Interviewer: The surface this nanobody covers is a patch of loops on a PAAR domain-containing protein.

The target is: MAGIARVNVDSAGGVITGALAPKVRVNGAPIAVVGATVAPHGQYQHAAPVMVQGSSKVRAGGLPVCRAGDEASCGHVASGSDTVSAA

The starting binder is: EVQLLESGGGEVQPGGSLRLSCAASGFIPDELLTSWYRQAPGKQREWVSTIYTNGNTHYAESVKGRFTISRDNAKNTLYLQMSSLRAEDTAVYYCARLLRKSPRSPDKYEPVWGQGTLVTVKP

This is the structural model for those sequences.
């Protein structure tokens, strides 16, 4: 179980910005799912990162839900909710 | 290896239309989703549209009603039909596919990006 990552709240090196499942909300913010854009925070793999790891069990909008510790394409890991978790 | 090549970009007047194509070379057996993103000069790359393997589509609010994503599985090609184009749509458009990274890591994916195609909507 790990806290669910949220758009415009959590970060993976940069703030998670893309809301690909905008109707599903956690703590008032859109849920982060695999494919969500992450704000640029450097060159090369850090210039246009996206979330690339998520739950194999829980989906939102048909996409795997991202949690605290899930990776972005740059190698950074996401933060997540202290109160709402998924497996 | 999988390679993606975007085409169809160019200059267009406001209100005009363009169709972008993204041809994949190689076999892509375990694709989760296929998407278009765009990046205007000096701005962050932003998500535009996604099509799932089951054919369901989603769009960013800024393009709903004007853009249509589709794919041709037999040709391994993704399309973005753009209409009612505005100056704000000027950007390099990228296609991306998120592929399962490894059978041993079923929760991890790898993005494969194209090189991009420039769309310029004249003021």
């Amino acid at each position: 179980m790990a806290g669910i990552a949220r758009v415009n709240v959590d970060s993976a090196g940069g703030v998670i910005t893309g809301a690909l499942a905008p109707k599903v909300r956690v703590n008032g913010a859109p849920i982060a799912v695999v494919g969500a854009t992450v704000a640029p925070h450097g060159q090369y793999q850090h210039a246009a990162p996206v979330m690339v790891q998520g739950s194999s069990k829980v989906r939102a909008g048909g996409l795997p839900v991202c949690r605290a510790g899930d990776e972005a394409s740059c190698g950074h890991v996401a933060s997540g909710s202290d109160t709402v978790s998924a497996a | 290896e999988v390679q993606l090549l975007e085409s169809g970009g160019g200059e267009v007047q406001p209100g005009g239309s363009l169709r972008l194509s993204c041809a994949a070379s190689g076999f892509i057996p375990d694709e989760l989703l296929t998407s278009w993103y765009r990046q205007a000069p000096g701005k962050q790359r932003e998500w535009v549209s996604t099509i799932y393997t089951n054919g369901n589509t989603h769009y960013a609010e800024s393009v709903k009603g004007r853009f249509t994503i589709s794919r041709d599985n037999a040709k391994n090609t993704l399309y973005l039909q753009m209409s009612s184009l505005r100056a704000e749509d000027t950007a390099v458009y990228y296609c991306a596919r998120l592929l399962r990274k490894s059978p041993r890591s079923p929760d991890k994916y790898e993005p494969v990006w194209g090189q991009g195609t420039l769309v310029t909507v004249k003021p």

How should I read your answers?

Designer: Every structure and binding outcome here is computed, not measured. Numbering is sequential along each chain, with no antibody scheme. Mutated residues are always the binder's, and the residues they touch are the target's.

Interviewer: Start with L98T and K108I in CDR3. Leu98 touches Val34, while Lys108 touches Gln53 and forms a salt bridge with Glu71. Would this variant outcompete the starting design?

Designer: No, it is predicted to lose heavily, with no reliable bound arrangement. Losing either the nonpolar contact or the charge pair could be responsible.

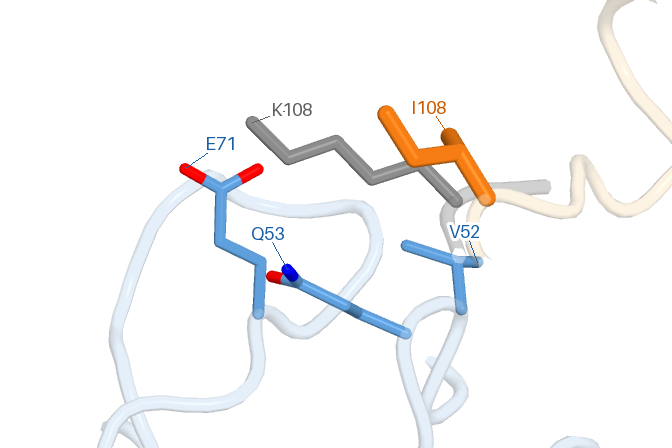
K108I is shown with the old side chain gray, the new one orange, and target Val52, Gln53 and Glu71 blue. Dashes in these pictures mark polar contacts in a single prediction; some don't hold up in repeat predictions, and the text doesn't count them.

Interviewer: Tyr109 lies against Val34, Val52 and Pro64, with a backbone hydrogen bond to Val52. Pro111 touches Val50, Val52 and Ser73. Do Y109H and P111S give the target a stronger partner?

Designer: No, a much weaker one is predicted, again without a dependable pose. These more polar side chains probably suit the valine-rich surface poorly.

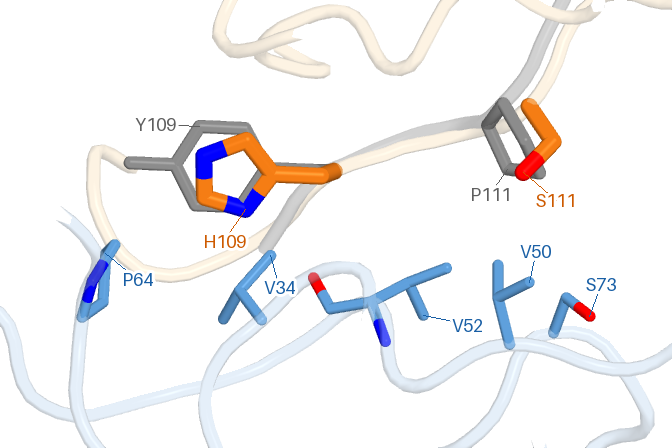
Y109H and P111S appear with target Val34, Val50, Val52 and Pro64.

Interviewer: Take L33I, Y52F and Y109F. Leu33 and Tyr52 touch Leu63, Tyr52 also hydrogen-bonds to the Gly61 backbone, and Tyr109 covers Val34, Val52 and Pro64. Is association disrupted?

Designer: No, predicted association improves, making this the working design. Ile33 and Phe109 keep their predecessors' contacts, Phe52 meets Gly62 and Leu63, and binder Gln44 gains a hydrogen bond to Thr17. Both tyrosine hydroxyls seem dispensable, though no single mutation can take credit.

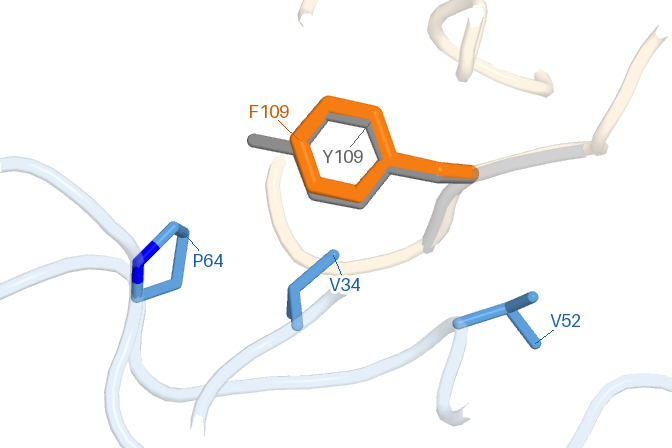
Y109F is drawn with target Val34, Val52 and Pro64.

Interviewer: In CDR2, Phe52 touches Gly62 and Leu63, while His58 touches Gly61 and hydrogen-bonds to the Leu20 backbone. Rate F52L with H58F.

Designer: Beneficial, by prediction, and both carry forward. Leu52 keeps Leu63, and Phe58 rests on Leu20 and Pro22, perhaps a useful trade of polar for nonpolar contact. The binder's framework shifts too: Tyr37 leaves Gly35 and Thr37 for Ala48, and Gln44 bonds to the Gly42 backbone.

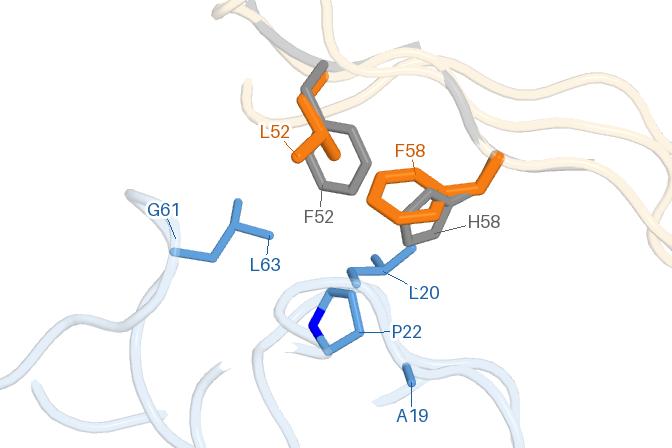
F52L and H58F appear with target Leu20, Pro22 and Leu63, the old binder overlaid on the new pose.

Interviewer: Ile33 in CDR1 now touches Gly35, and Glu110 in CDR3 has no lasting contact. Would an I33L, E110Q variant be preferred over the working design?

Designer: Yes, it is expected to bind better, and both are kept. Leu33 only grazes Leu20, Val34 and Gly35, and Gln110 has no steady partner either. A negative charge disappears, but the contacts don't explain the gain.

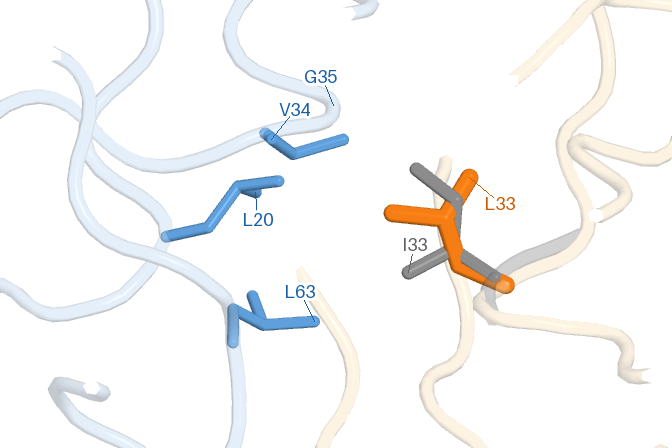
I33L is shown with target Leu20, Val34 and Gly35.

Interviewer: Leu52 rests on Leu63, and Phe109 on Val34, Val52 and Pro64. Would L52P with F109Q outcompete the working design?

Designer: No, it is modelled as far weaker. Pro52 keeps Leu63, but Gln109 merely brushes target Val52, and binder Asp107 loses its hydrogen bonds to Gln53 and Gly54. Removing the ring may loosen CDR3, and proline may strain CDR2.

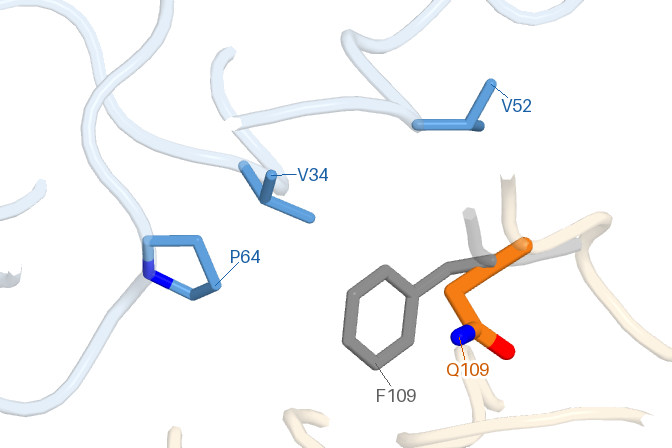
F109Q appears with target Val34, Val52 and Pro64.

Interviewer: Leu33 only grazes the target, Asp107 bonds to Gln53 and Gly54, and Lys108 touches Gln53. Do L33F, D107R and K108Q make a stronger partner?

Designer: No, a weaker one in the prediction. Yet Phe33 reaches Val34 and Leu63, Arg107 forms a salt bridge with Asp70, and Gln108 bonds to Gln53 and Glu71. Repulsion between Arg107 and target Arg67, or rearranged framework contacts, may outweigh those additions.

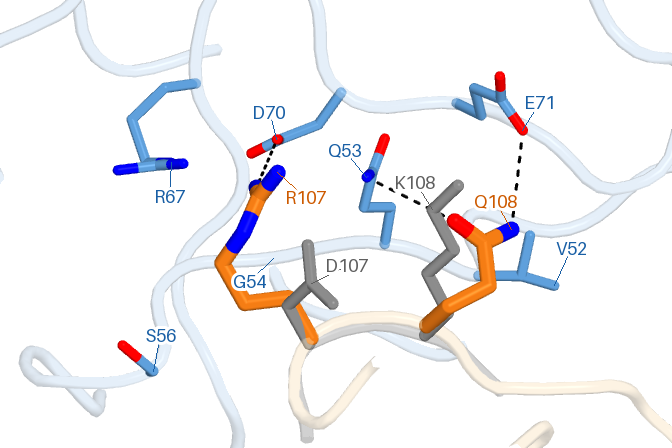
D107R and K108Q are drawn with target Gln53, Arg67, Asp70 and Glu71.

Interviewer: Phe109 covers Val34, Val52 and Pro64, and Pro111 now touches just Ser73. Do F109W and P111L disrupt association?

Designer: No, they are predicted to promote it, and both join the working design. Trp109 keeps those partners and the backbone bond, Leu111 reaches Val50, and binder Pro106 meets Ser56. The larger side chains plausibly bury more nonpolar surface, though this step cannot separate their effects.

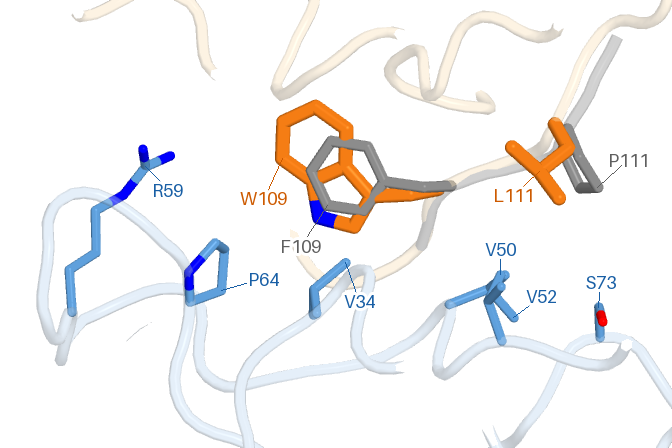
F109W and P111L appear with target Val34, Val50, Val52, Pro64 and Ser73.

Interviewer: Leu32 in CDR1 touches Val34, Leu63 and Pro64, and Leu98 shares Val34. Asn54 in CDR2 skims Gly61. Rate L32R, N54V and L98Y together.

Designer: Very harmful, by prediction, and no trustworthy pose emerges. Arginine may bring charge into a hydrophobic cluster, and tyrosine may crowd it.

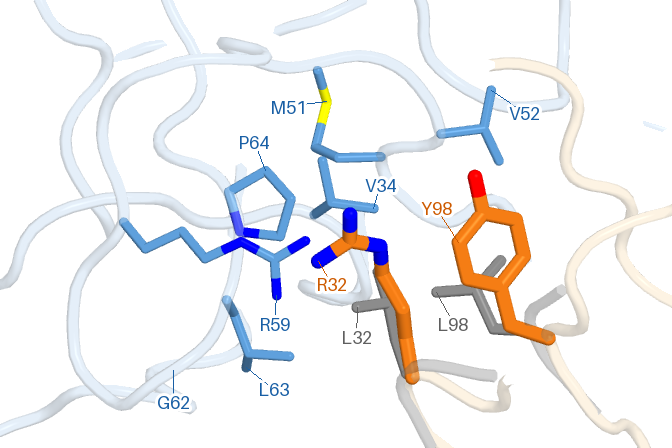
L98Y and L32R are overlaid on the earlier design's pose, with target Val34, Leu63 and Pro64.

Interviewer: Leu33 brushes Leu20, Val34 and Gly35, while Phe58 leans on Leu20. Would L33P with F58Y be preferred?

Designer: No, the working design is expected to bind far better. Pro33 touches Leu63 and Tyr58 adds a bond to the Leu20 backbone, but binder Leu32 loses all its nonpolar partners. Proline may reshape CDR1 and pull its neighbour away.

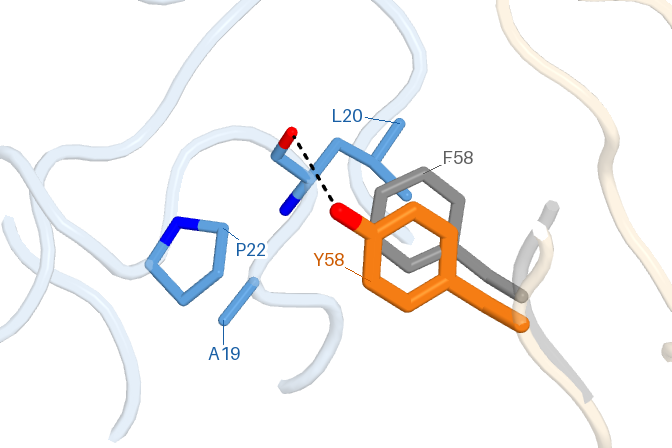
F58Y is shown with target Ala19, Leu20 and Pro22.

Interviewer: Leu52 meets Leu63, and Trp109 spans Val34, Val52 and Pro64. Would L52P with W109V outcompete the working design?

Designer: No, a large loss is predicted. Pro52 still touches Leu63, but Val109 misses Pro64, and binder Asp107 lets go of Gln53. Hydrophobicity without reach may be insufficient at 109, although the proline could also contribute.

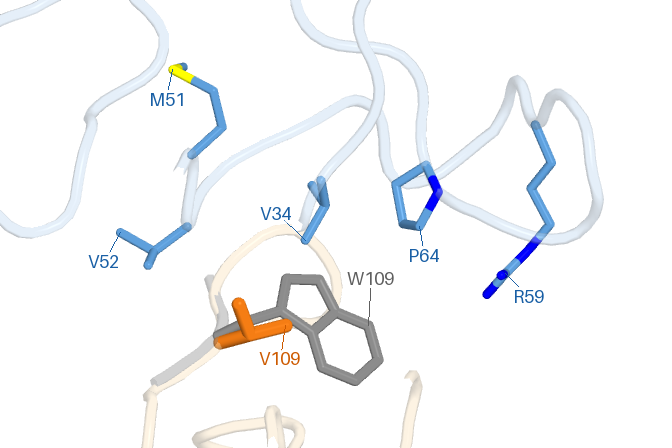
W109V appears with target Val34, Val52 and Pro64.

Interviewer: Leu32 contacts Val34, Leu63 and Pro64, Phe58 contacts Leu20, and Asp107 bonds to Gln53 and Gly54. Could you check whether L32I, F58V and D107N make a stronger partner?

Designer: The modelled partner is much weaker. Val58 retains Leu20, but Ile32 loses Val34, and Asn107 keeps only the backbone bond to Gly54. Several small losses may add up.

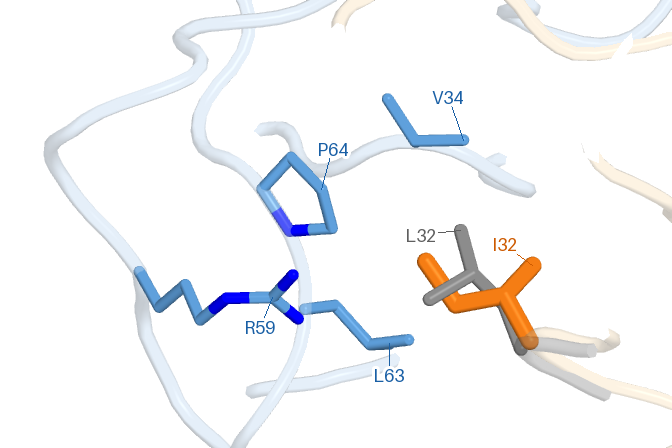
L32I is drawn with target Val34, Leu63 and Pro64.

Interviewer: Leu52 touches Leu63, Lys108 touches Gln53, and Trp109 covers Val34, Val52 and Pro64. Do L52V, K108W and W109Q disrupt association?

Designer: Yes, severely, in the prediction. The new valine keeps Leu63 and Trp108 spreads over target Val52, Gln53 and Glu71, but Gln109 misses Pro64. A ring next door apparently cannot replace the one at 109.

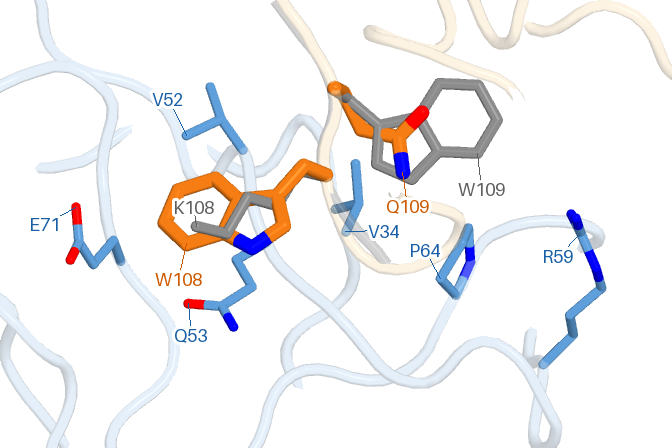
W109Q and K108W appear with target Val34, Val52, Gln53, Pro64 and Glu71.

Interviewer: Asn54 skims Gly61, and Phe58 rests on Leu20. Rate N54D with F58H.

Designer: Predicted to be about neutral, so the working design stays. Asp54 has no lasting contact, and His58 still meets Leu20. Histidine seems tolerable here, which cautions against crediting the earlier CDR2 gain to Phe58 alone.

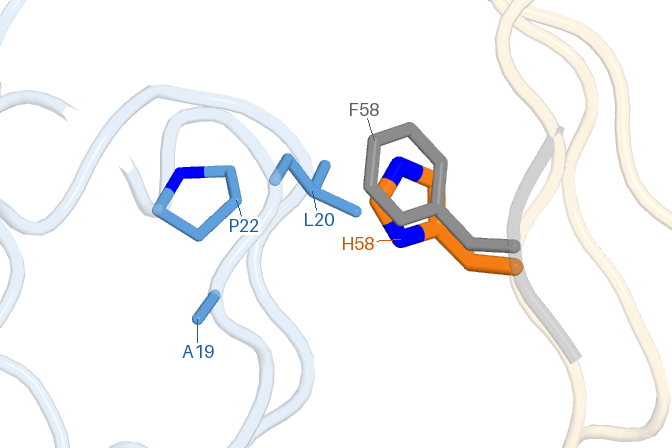
F58H is shown with target Ala19, Leu20 and Pro22.

Interviewer: Leu33 lightly touches Leu20, Val34 and Gly35, and Leu52 sits against Leu63. Would L33P with L52W be preferred?

Designer: No, predicted binding is far poorer, and the binder cannot be placed reliably. Proline may distort CDR1, or tryptophan may be too bulky beside target Leu63.

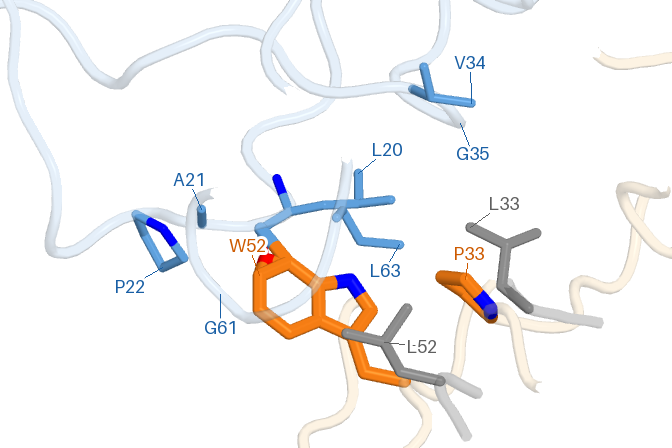
L52W and L33P appear with target Leu20, Val34, Gly35 and Leu63.

Interviewer: Phe58 touches Leu20, and Leu111 touches Val50. Would F58L with L111Y outcompete the working design?

Designer: No, it is expected to lose by a wide margin. Both new residues keep those partners, while binder Arg45 loses Ala48. So small a change in contacts leaves the drop largely unexplained.

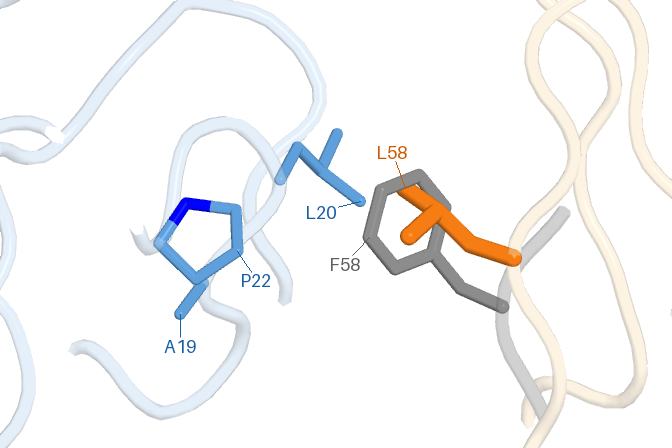
F58L is drawn with target Ala19, Leu20 and Pro22.

Interviewer: Leu32 meets Val34, Leu63 and Pro64, Trp109 meets Val34, Val52 and Pro64, and Gln110 has no steady contact. Do L32I, W109F and Q110E give a stronger partner?

Designer: No, a weaker one is predicted. Ile32 loses Pro64, Phe109 keeps the same partners, and Glu110 stays unengaged. Isoleucine's branching near the backbone may fit less well, but this step also partly reverses two earlier gains.

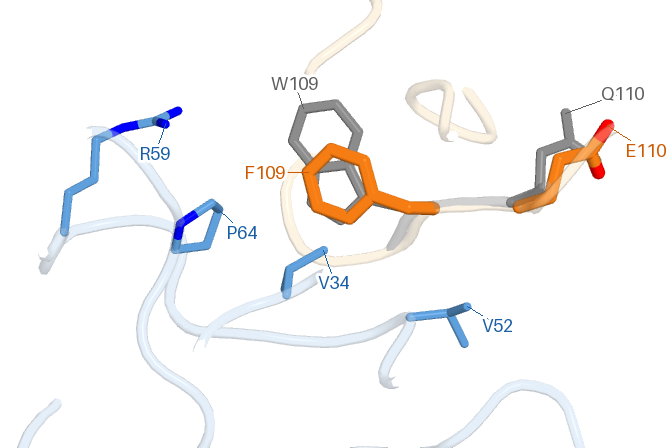
W109F and Q110E appear with target Val34, Val52, Arg59 and Pro64.

Interviewer: Leu32 covers Val34, Leu63 and Pro64, Phe58 touches Leu20, and Leu98 touches Val34. Do L32V, F58A and L98I disrupt association?

Designer: Yes, modelled association falls sharply. Val32 keeps only Leu63, Ala58 loses steady contact, and Ile98 just grazes Val34 and nearby residues. Shorter or differently branched side chains probably leave gaps that new bonds from binder Asp107 to Ser56 cannot offset.

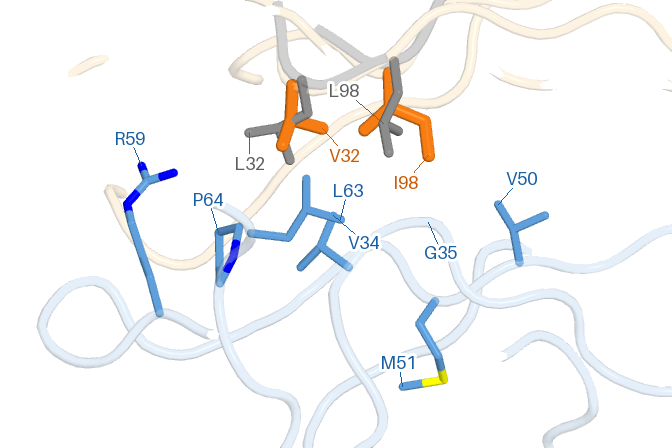
L32V and L98I are shown with target Val34, Val50, Leu63 and Pro64.

Interviewer: Which design comes out best overall?

Designer: The one from the F109W and P111L step, predicted to bind far better than the start. It carries Y52L, H58F, Y109W, E110Q and P111L, with position 33 back at leucine.

Its sequence is: EVQLLESGGGEVQPGGSLRLSCAASGFIPDELLTSWYRQAPGKQREWVSTILTNGNTFYAESVKGRFTISRDNAKNTLYLQMSSLRAEDTAVYYCARLLRKSPRSPDKWQLVWGQGTLVTVKP

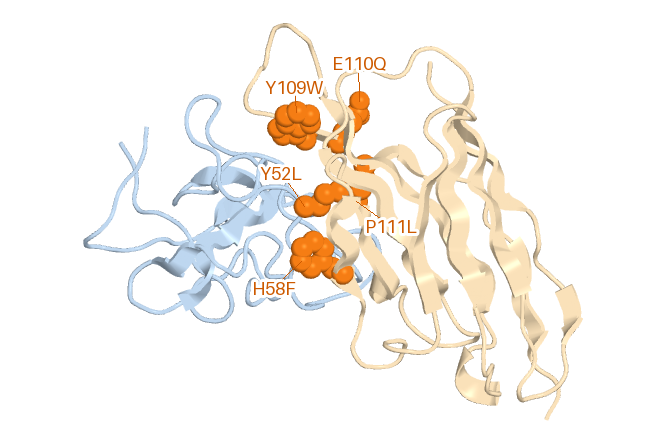
The whole final complex shows the target pale blue, the binder pale orange, and side chains differing from the start as orange spheres.

Interviewer: What does this target want from a binder?

Designer: The predictions favor well-fitted nonpolar cover over target Val34, Val52, Leu63 and Pro64. That means a large hydrophobic ring at binder position 109, tryptophan in the best design, with leucines at 32, 52 and 98. They also favor leucine at 111 against Val50, phenylalanine or perhaps histidine at 58 against Leu20, and Asp107 hydrogen-bonding to Gln53 and Gly54. The binder's framework adds contacts through Tyr37, Gln44, Arg45 and Trp47.

They disfavor small or polar residues at 109, proline at 33 or 52, and replacing Leu32 or Leu98. Since the mutations all come in groups, each preference is an inference. Extra hydrogen bonds or a new salt bridge do not guarantee better predicted binding.